Researcher: The target is an HPt domain-containing protein from Rhodobacterales. What is its binding site like?

Modeller: It is mostly helical, with small and hydrophobic side chains bordered by charged ones. All structures and binding effects here are model predictions, not measurements.

Researcher: The target sequence is: MRAENVVALRLCEQIRQDAEPIAAIYRDLGTASAEHVVSRALGELALAMAGLADRVRAHDLADLDRQLRRLQGMAGPLGMVSLAEVAGDVRVCLTRADVTAFAAVWARLLRVAERSLSADTDLLDQTI

The starting nanobody is: QVQLVETGGGLVQPGGSLRLSCTASGFTFSKSVMYWVRQAPGKGLEWLSGITGDGSFTSYARSVKGRFTISRDNAKNTLYLQMNSLQPDDTAVYFCVKLEYYKFDIGAPHYWGQGTQVTVSS

Structure prediction before any mutation:
């Protein structure tokens, strides 16, 4: 049994993905069409996250709740359970005006989004 | 290998327009999310705009929305940035970026072009 307390200080965010929504798209459309639909959806979600990140860096929170709801609507159909959940947690922080919790949960949202999108984008779009 | 080459930069007067181009090779351009990013003198990197592989969805930073338009021509493997109503604060090196991993820290290891200088001055 190894000692687990030697683990570095890096944050390892575990994510939950439900594979069924994407698998259903492949079953319904076939491989070529499904790859197009899924690739487009992943790209759209990535761009939505970039826009959100830009607004938060600029301290522009006025429309953030609506944009987070939109993000949840994109994540759900892709089976990105953790991403949708953390986006909801940020929305709770906004409702409560809890600045300290917002900063922490926002950082978590960025990590979860990167994890959730990275493997799928890499599989679909990598060219060397 | 992935290659991205930006052109179209130059000197322009305030209120003027420029169109930047980025020619891509070494990957399936039509399936790749692409960004424009800039870096002003002495400043950090600033994400400006992104576009999906088929061009169906675009997104813009608040600082450029309404003035800049991203587009792509997949038959020519070329990404564009139309920049209107340019102001001195738009002076920067402009980069074409292929999203390697959708990292929201734009300093992450994406594929970058060499950059093209845009200078807005009287």
């Amino acid at each position: 049994m190894r000692a687990e307390n030697v683990v570095a200080l890096r944050l390892c965010e575990q994510i939950r993905q439900d594979a069924e929504p994407i698998a259903a798209i492949y079953r319904d459309l076939g491989t070529a069409s499904a790859e197009h639909v899924v690739s487009r959806a992943l790209g759209e979600l990535a761009l939505a996250m970039a826009g959100l990140a830009d607004r938060v860096r600029a301290h522009d929170l006025a429309d953030l709740d609506r944009q987070l709801r939109r993000l949840q609507g994109m994540a759900g159909p892709l089976g990105m359970v953790s991403l949708a959940e953390v986006a909801g947690d940020v929305r709770v922080c906004l409702t409560r005006a809890d600045v300290t919790a917002f900063a922490a949960v926002w950082a978590r949202l960025l990590r979860v989004a990167e994890r959730s999108l990275s493997a799928d984008t890499d599989l679909l779009d990598q060219t060397i | 290998q992935v290659q991205l080459v930006e052109t179209g930069g130059g000197l322009v007067q305030p209120g003027g327009s420029l169109r930047l181009s980025c020619t891509a090779s070494g990957f399936t351009f039509s399936k790749s999310v692409m960004y424009w990013v800039r870096q002003a003198p002495g400043k950090g990197l600033e994400w400006l705009s992104g576009i999906t592989g088929d061009g169906s969805f675009t997104s813009y930073a608040r600082s450029v929305k309404g003035r800049f338009t991203i587009s792509r021509d997949n038959a020519k493997n070329t990404l564009y940035l139309q920049m209107n109503s340019l102001q001195p604060d738009d002076t920067a090196v402009y980069f074409c970026v292929k999203l390697e991993y959708y990292k929201f820290d734009i300093g992450a290891p994406h594929y970058w072009g060499q950059g093209t200088q845009v200078t807005v001055s009287s």

Numbering runs sequentially along each chain, without an antibody scheme. What does F104S in the binder's CDR3 do?

Modeller: It gives a large predicted loss. F104 rests against target A46, M49, A113, E114 and L117, with a backbone hydrogen bond to E114. Serine is probably too small and polar to cover this largely hydrophobic patch, and the variant cannot be placed reliably.

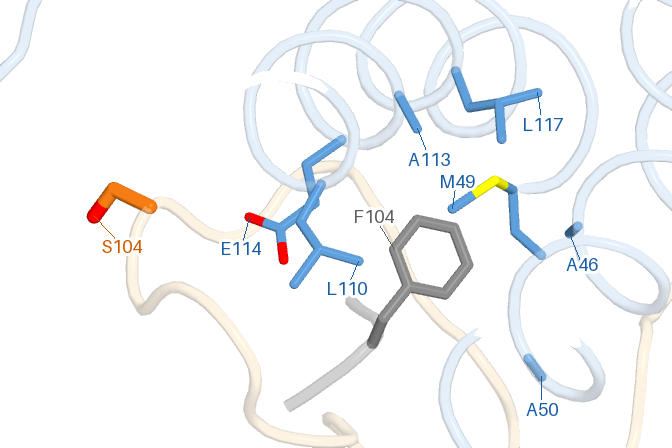
F104S laid onto the earlier pose, with the old side chain gray, the new one orange and target residues blue, including A46, M49 and L117. Throughout, dashed lines are the polar contacts of just the one model drawn; the text goes by what most predictions agree on, which may be fewer bonds.

Researcher: And Y102F, in the same loop?

Modeller: Computed binding goes down. Y102 lies against target L117 and S118. Phenylalanine keeps the ring but lacks the hydroxyl, which suggests that the polar tip matters, although the variant's pose is uncertain.

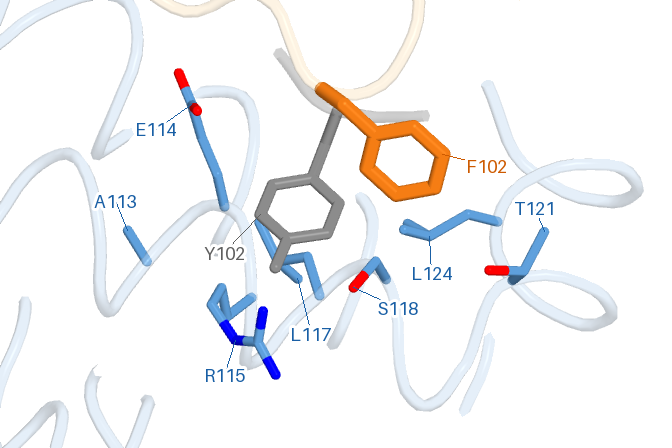
Y102F beside target L117, S118 and T121.

Researcher: What about V33I in CDR1?

Modeller: Predicted affinity is higher, so this becomes the working design. Valine contacts target L47, while isoleucine only grazes A46 and L47. Elsewhere, binder Y35 gains contact with target A50, and binder Y102 hydrogen-bonds to target T121. Binder R62 loses its backbone hydrogen bond to target D54 and replaces binder K65 as the positive charge near target R55. The benefit may come from the interface settling differently around the extra carbon.

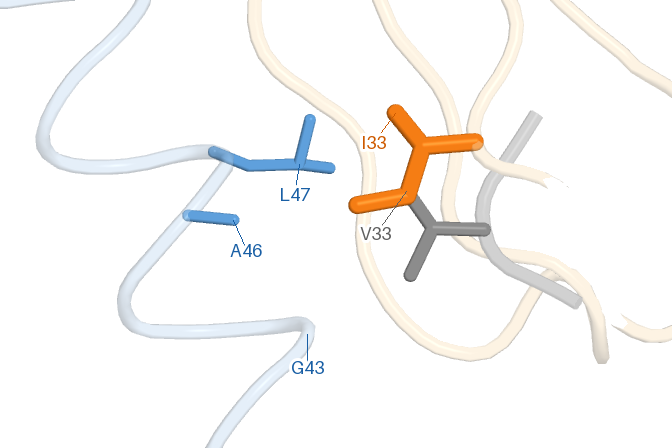
V33I beside target G43, A46 and L47.

Researcher: With I33 in place, how does Y102E fare?

Modeller: Computed binding goes down sharply. Tyrosine now meets target A46, L117, S118 and T121, with that hydrogen bond to T121. Glutamate yields no dependable pose. It removes the ring and may be repelled by nearby target E114.

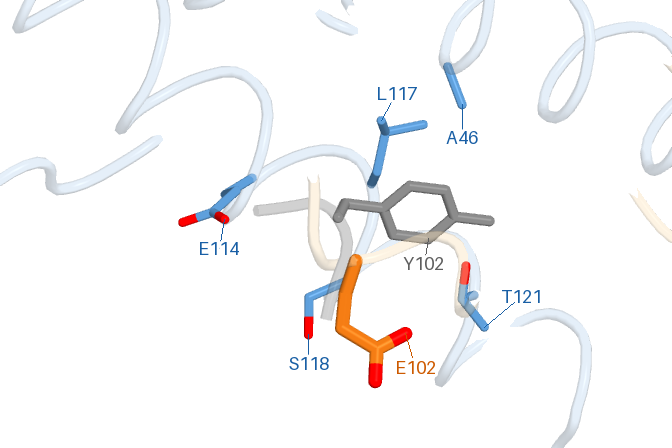
Y102E beside target E114, L117 and T121.

Researcher: What happens with I33F?

Modeller: The predicted loss is large. Isoleucine only brushes target A46 and L47, but light contact need not mean spare room. A rigid ring may crowd the helix, though the complex is too uncertain to confirm that.

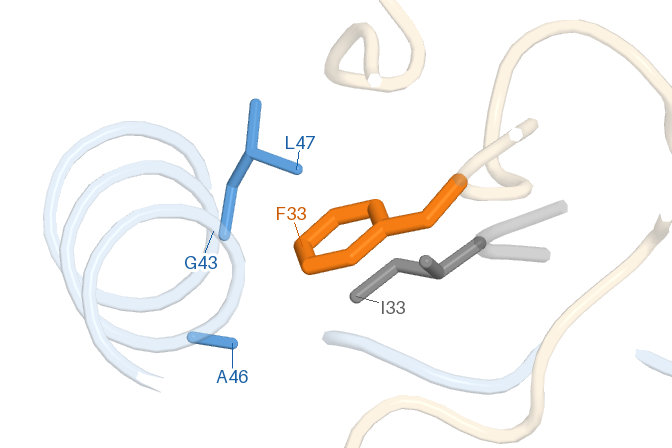
I33F near target G43, A46 and L47.

Researcher: And F104L?

Modeller: Predicted affinity is much lower. In the working design, F104 fits among target A46, M49, A50, A113 and L117, whereas the leucine variant has no reliable placement. Taken with serine, this suggests that the patch needs the ring's size and flat shape as well as its hydrophobicity.

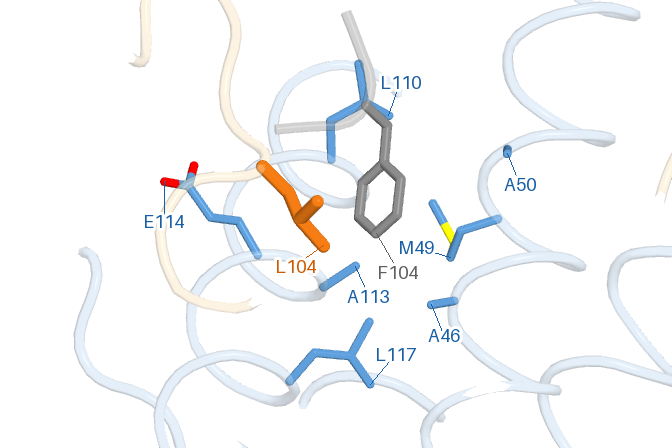
F104L laid onto the earlier pose, among target A46, M49, A50, A113 and L117.

Researcher: What does Y35D do in CDR1?

Modeller: It brings a large predicted loss. Y35 covers target A50, whose methyl group offers nothing to a charge. Burying aspartate there would probably be costly, and no trustworthy pose emerges.

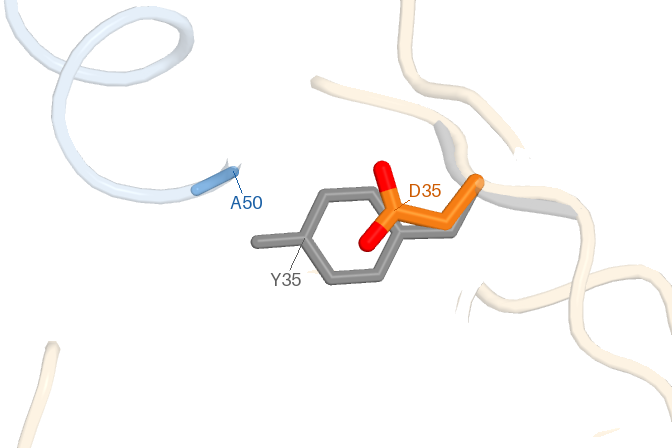
Y35D laid onto the earlier pose, opposite target A50.

Researcher: And Y35H at that position?

Modeller: Computed binding again goes far down, with the pose unresolved. Histidine is aromatic, but smaller and more polar than tyrosine. Both mutations are consistent with target A50 needing a broad, largely nonpolar cover.

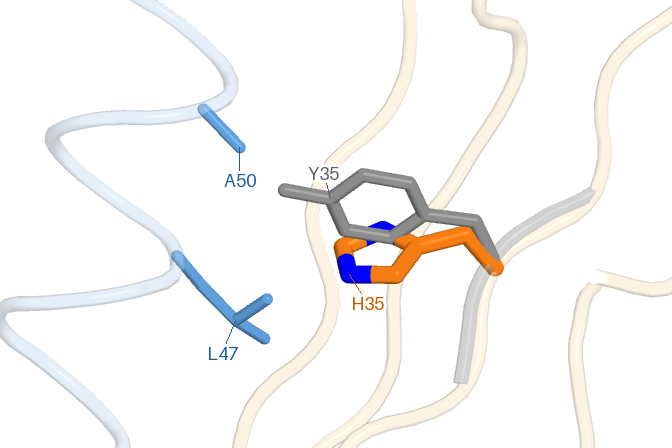
Y35H laid onto the earlier pose, near target L47 and A50.

Researcher: How about K31R, also in CDR1?

Modeller: Predicted affinity is lower. Lysine has no persistent partner, while arginine hydrogen-bonds to the backbone of target L124 and touches I128. These added contacts do not explain the loss, and K31 stays.

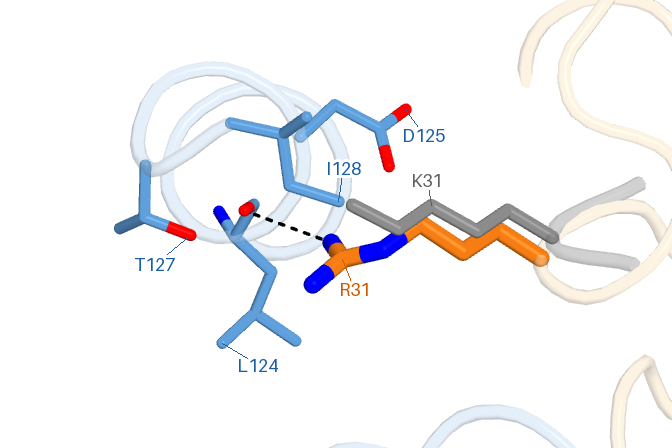
K31R near target L124, D125, T127 and I128.

Researcher: What comes of F57Y in CDR2?

Modeller: This step is a predicted loss. Phenylalanine lies along target R40 and E44, but tyrosine keeps only E44. The salt bridge from binder K103 to target E114 also disappears, so accommodating the hydroxyl may shift the wider interface.

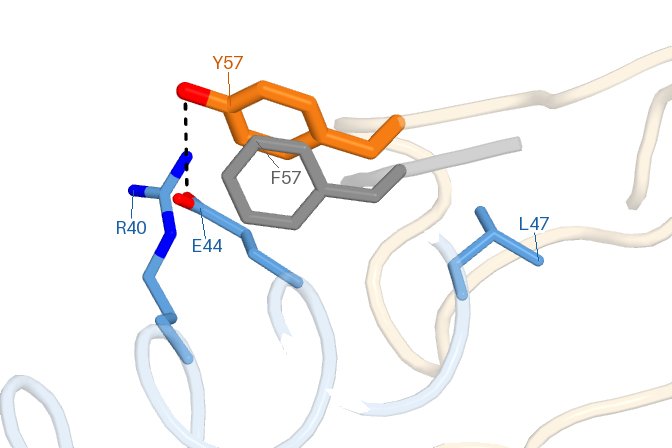
F57Y beside target R40, E44 and L47.

Researcher: And T52H in that loop?

Modeller: Computed binding goes down steeply. Threonine sits against target G43 and L47, where glycine's lack of a side chain allows a close approach. Histidine is plausibly too bulky, though its own contacts cannot be assigned with confidence.

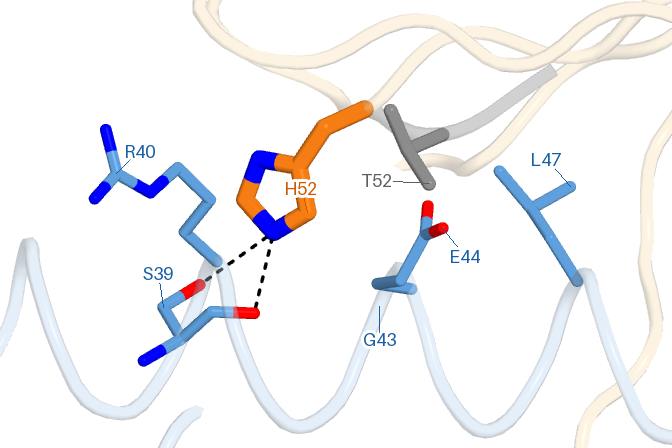
T52H beside target R40, G43, E44 and L47.

Researcher: Back in CDR3, what does Y102Q give?

Modeller: It gives a predicted loss. Of tyrosine's target partners, glutamine retains only S118, losing A46, L117 and the hydrogen bond to T121. Binder K103 loses its salt bridge, and binder F104 trades target A46 for E114. A polar group alone seems unable to replace the ring.

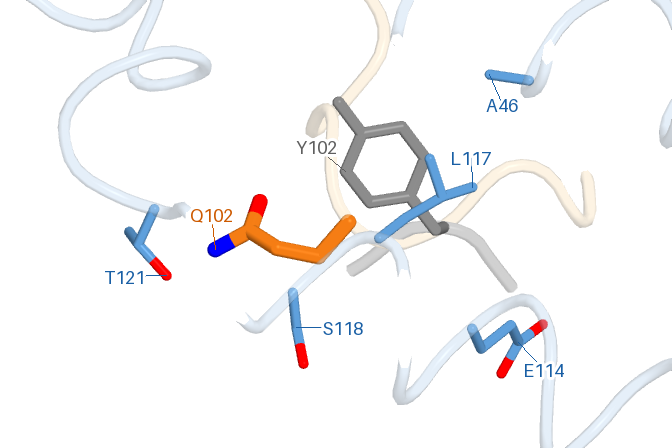
Y102Q near target A46, L117, S118 and T121.

Researcher: How does Y102D compare with the working design?

Modeller: Predicted affinity is far lower, and the pose is uncertain. Aspartate is probably too short to reproduce tyrosine's contacts with target L117 and T121. Both acids cost more than neutral glutamine, which suggests a penalty for negative charge on top of losing the ring.

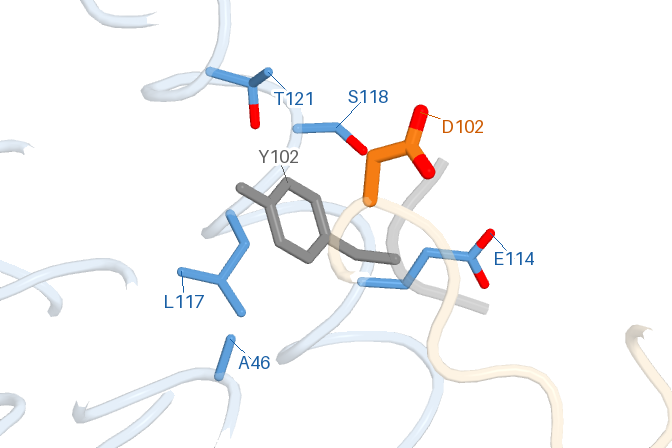
Y102D near target E114, L117 and T121.

Researcher: What about L99D, also in CDR3?

Modeller: Computed binding goes up greatly, and D99 joins I33 in the working design. Neither leucine nor aspartate touches the target consistently, so the contacts do not explain it. An effect on the loop's shape or charge is possible, but that is conjecture.

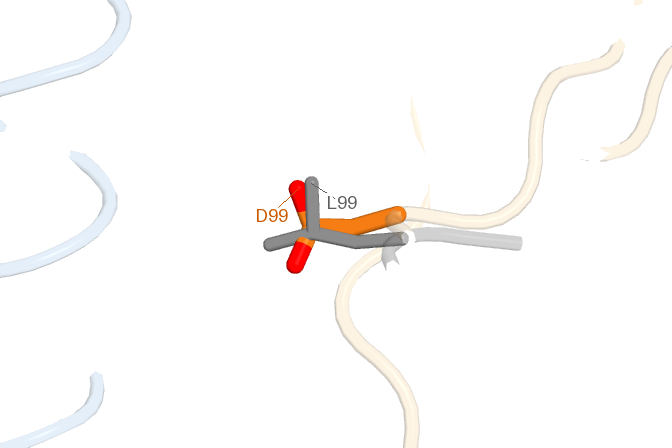
L99D, with no target residue close enough to be drawn.

Researcher: And Y101R on that background?

Modeller: It is a predicted gain, and the working design keeps it. Tyrosine only skims target E114, S118 and D122, whereas arginine forms a salt bridge with D122. A long, positive side chain appears to suit this acidic edge better than a loosely placed ring.

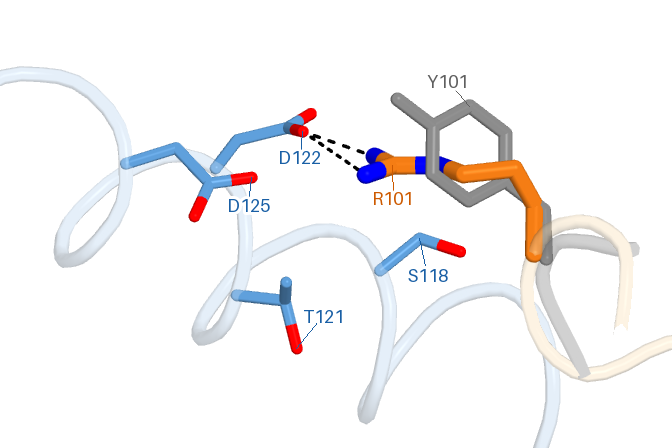
Y101R beside target S118, T121, D122 and D125.

Researcher: What does I106K do, further along CDR3?

Modeller: Predicted affinity is much lower, so I106 stays. Isoleucine leans on target R57, while lysine holds no lasting contact. Arginine's hydrocarbon stem can accept a nonpolar neighbour, but its positive tip probably repels lysine.

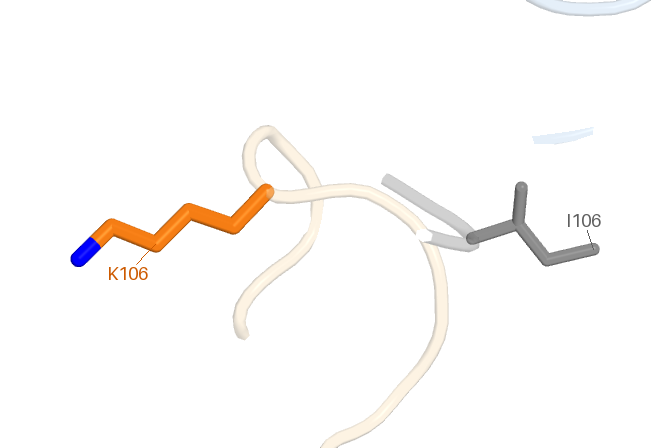
I106K with the old binder laid onto the new pose and no target residue close enough to be drawn.

Researcher: Which variant ranks highest overall?

Modeller: V33I/L99D/Y101R does, with much higher predicted affinity than the start and a confidently modelled interface. Its sequence is: QVQLVETGGGLVQPGGSLRLSCTASGFTFSKSIMYWVRQAPGKGLEWLSGITGDGSFTSYARSVKGRFTISRDNAKNTLYLQMNSLQPDDTAVYFCVKDERYKFDIGAPHYWGQGTQVTVSS

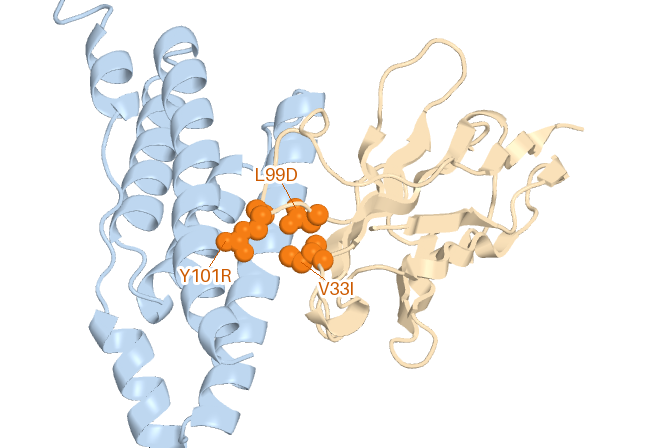
The whole final complex, with the target pale blue, the binder pale orange and the V33I/L99D/Y101R side chains as orange spheres.

Researcher: So what does this target want from a binder?

Modeller: The predictions favor an aromatic core: binder F104 in the patch around target M49, A113 and L117, binder Y35 over target A50, and binder Y102 offering its ring to target L117 and a hydrogen bond to T121. Near target G43 and L47, they favor the binder's modestly sized T52 and I33. Nonpolar F57 and I106 suit the flanks, against target R40 and E44 on one side and R57 on the other.

Around that core, they favor complementary charges. Binder R101, K103, R62 and D54 pair with target D122, E114, D60 and R40 respectively, although only R101 is tested by its own mutation. Aspartate is strongly preferred to leucine at binder position 99, without a steady contact.

They disfavor shrinking the core aromatics, putting acids at binder positions 35 or 102, adding rings at 33 or 52, and placing a positive charge beside target R57. Even the conservative Y102F, F57Y and K31R lower predicted affinity, so neither chemical similarity nor added contact is enough to justify a mutation.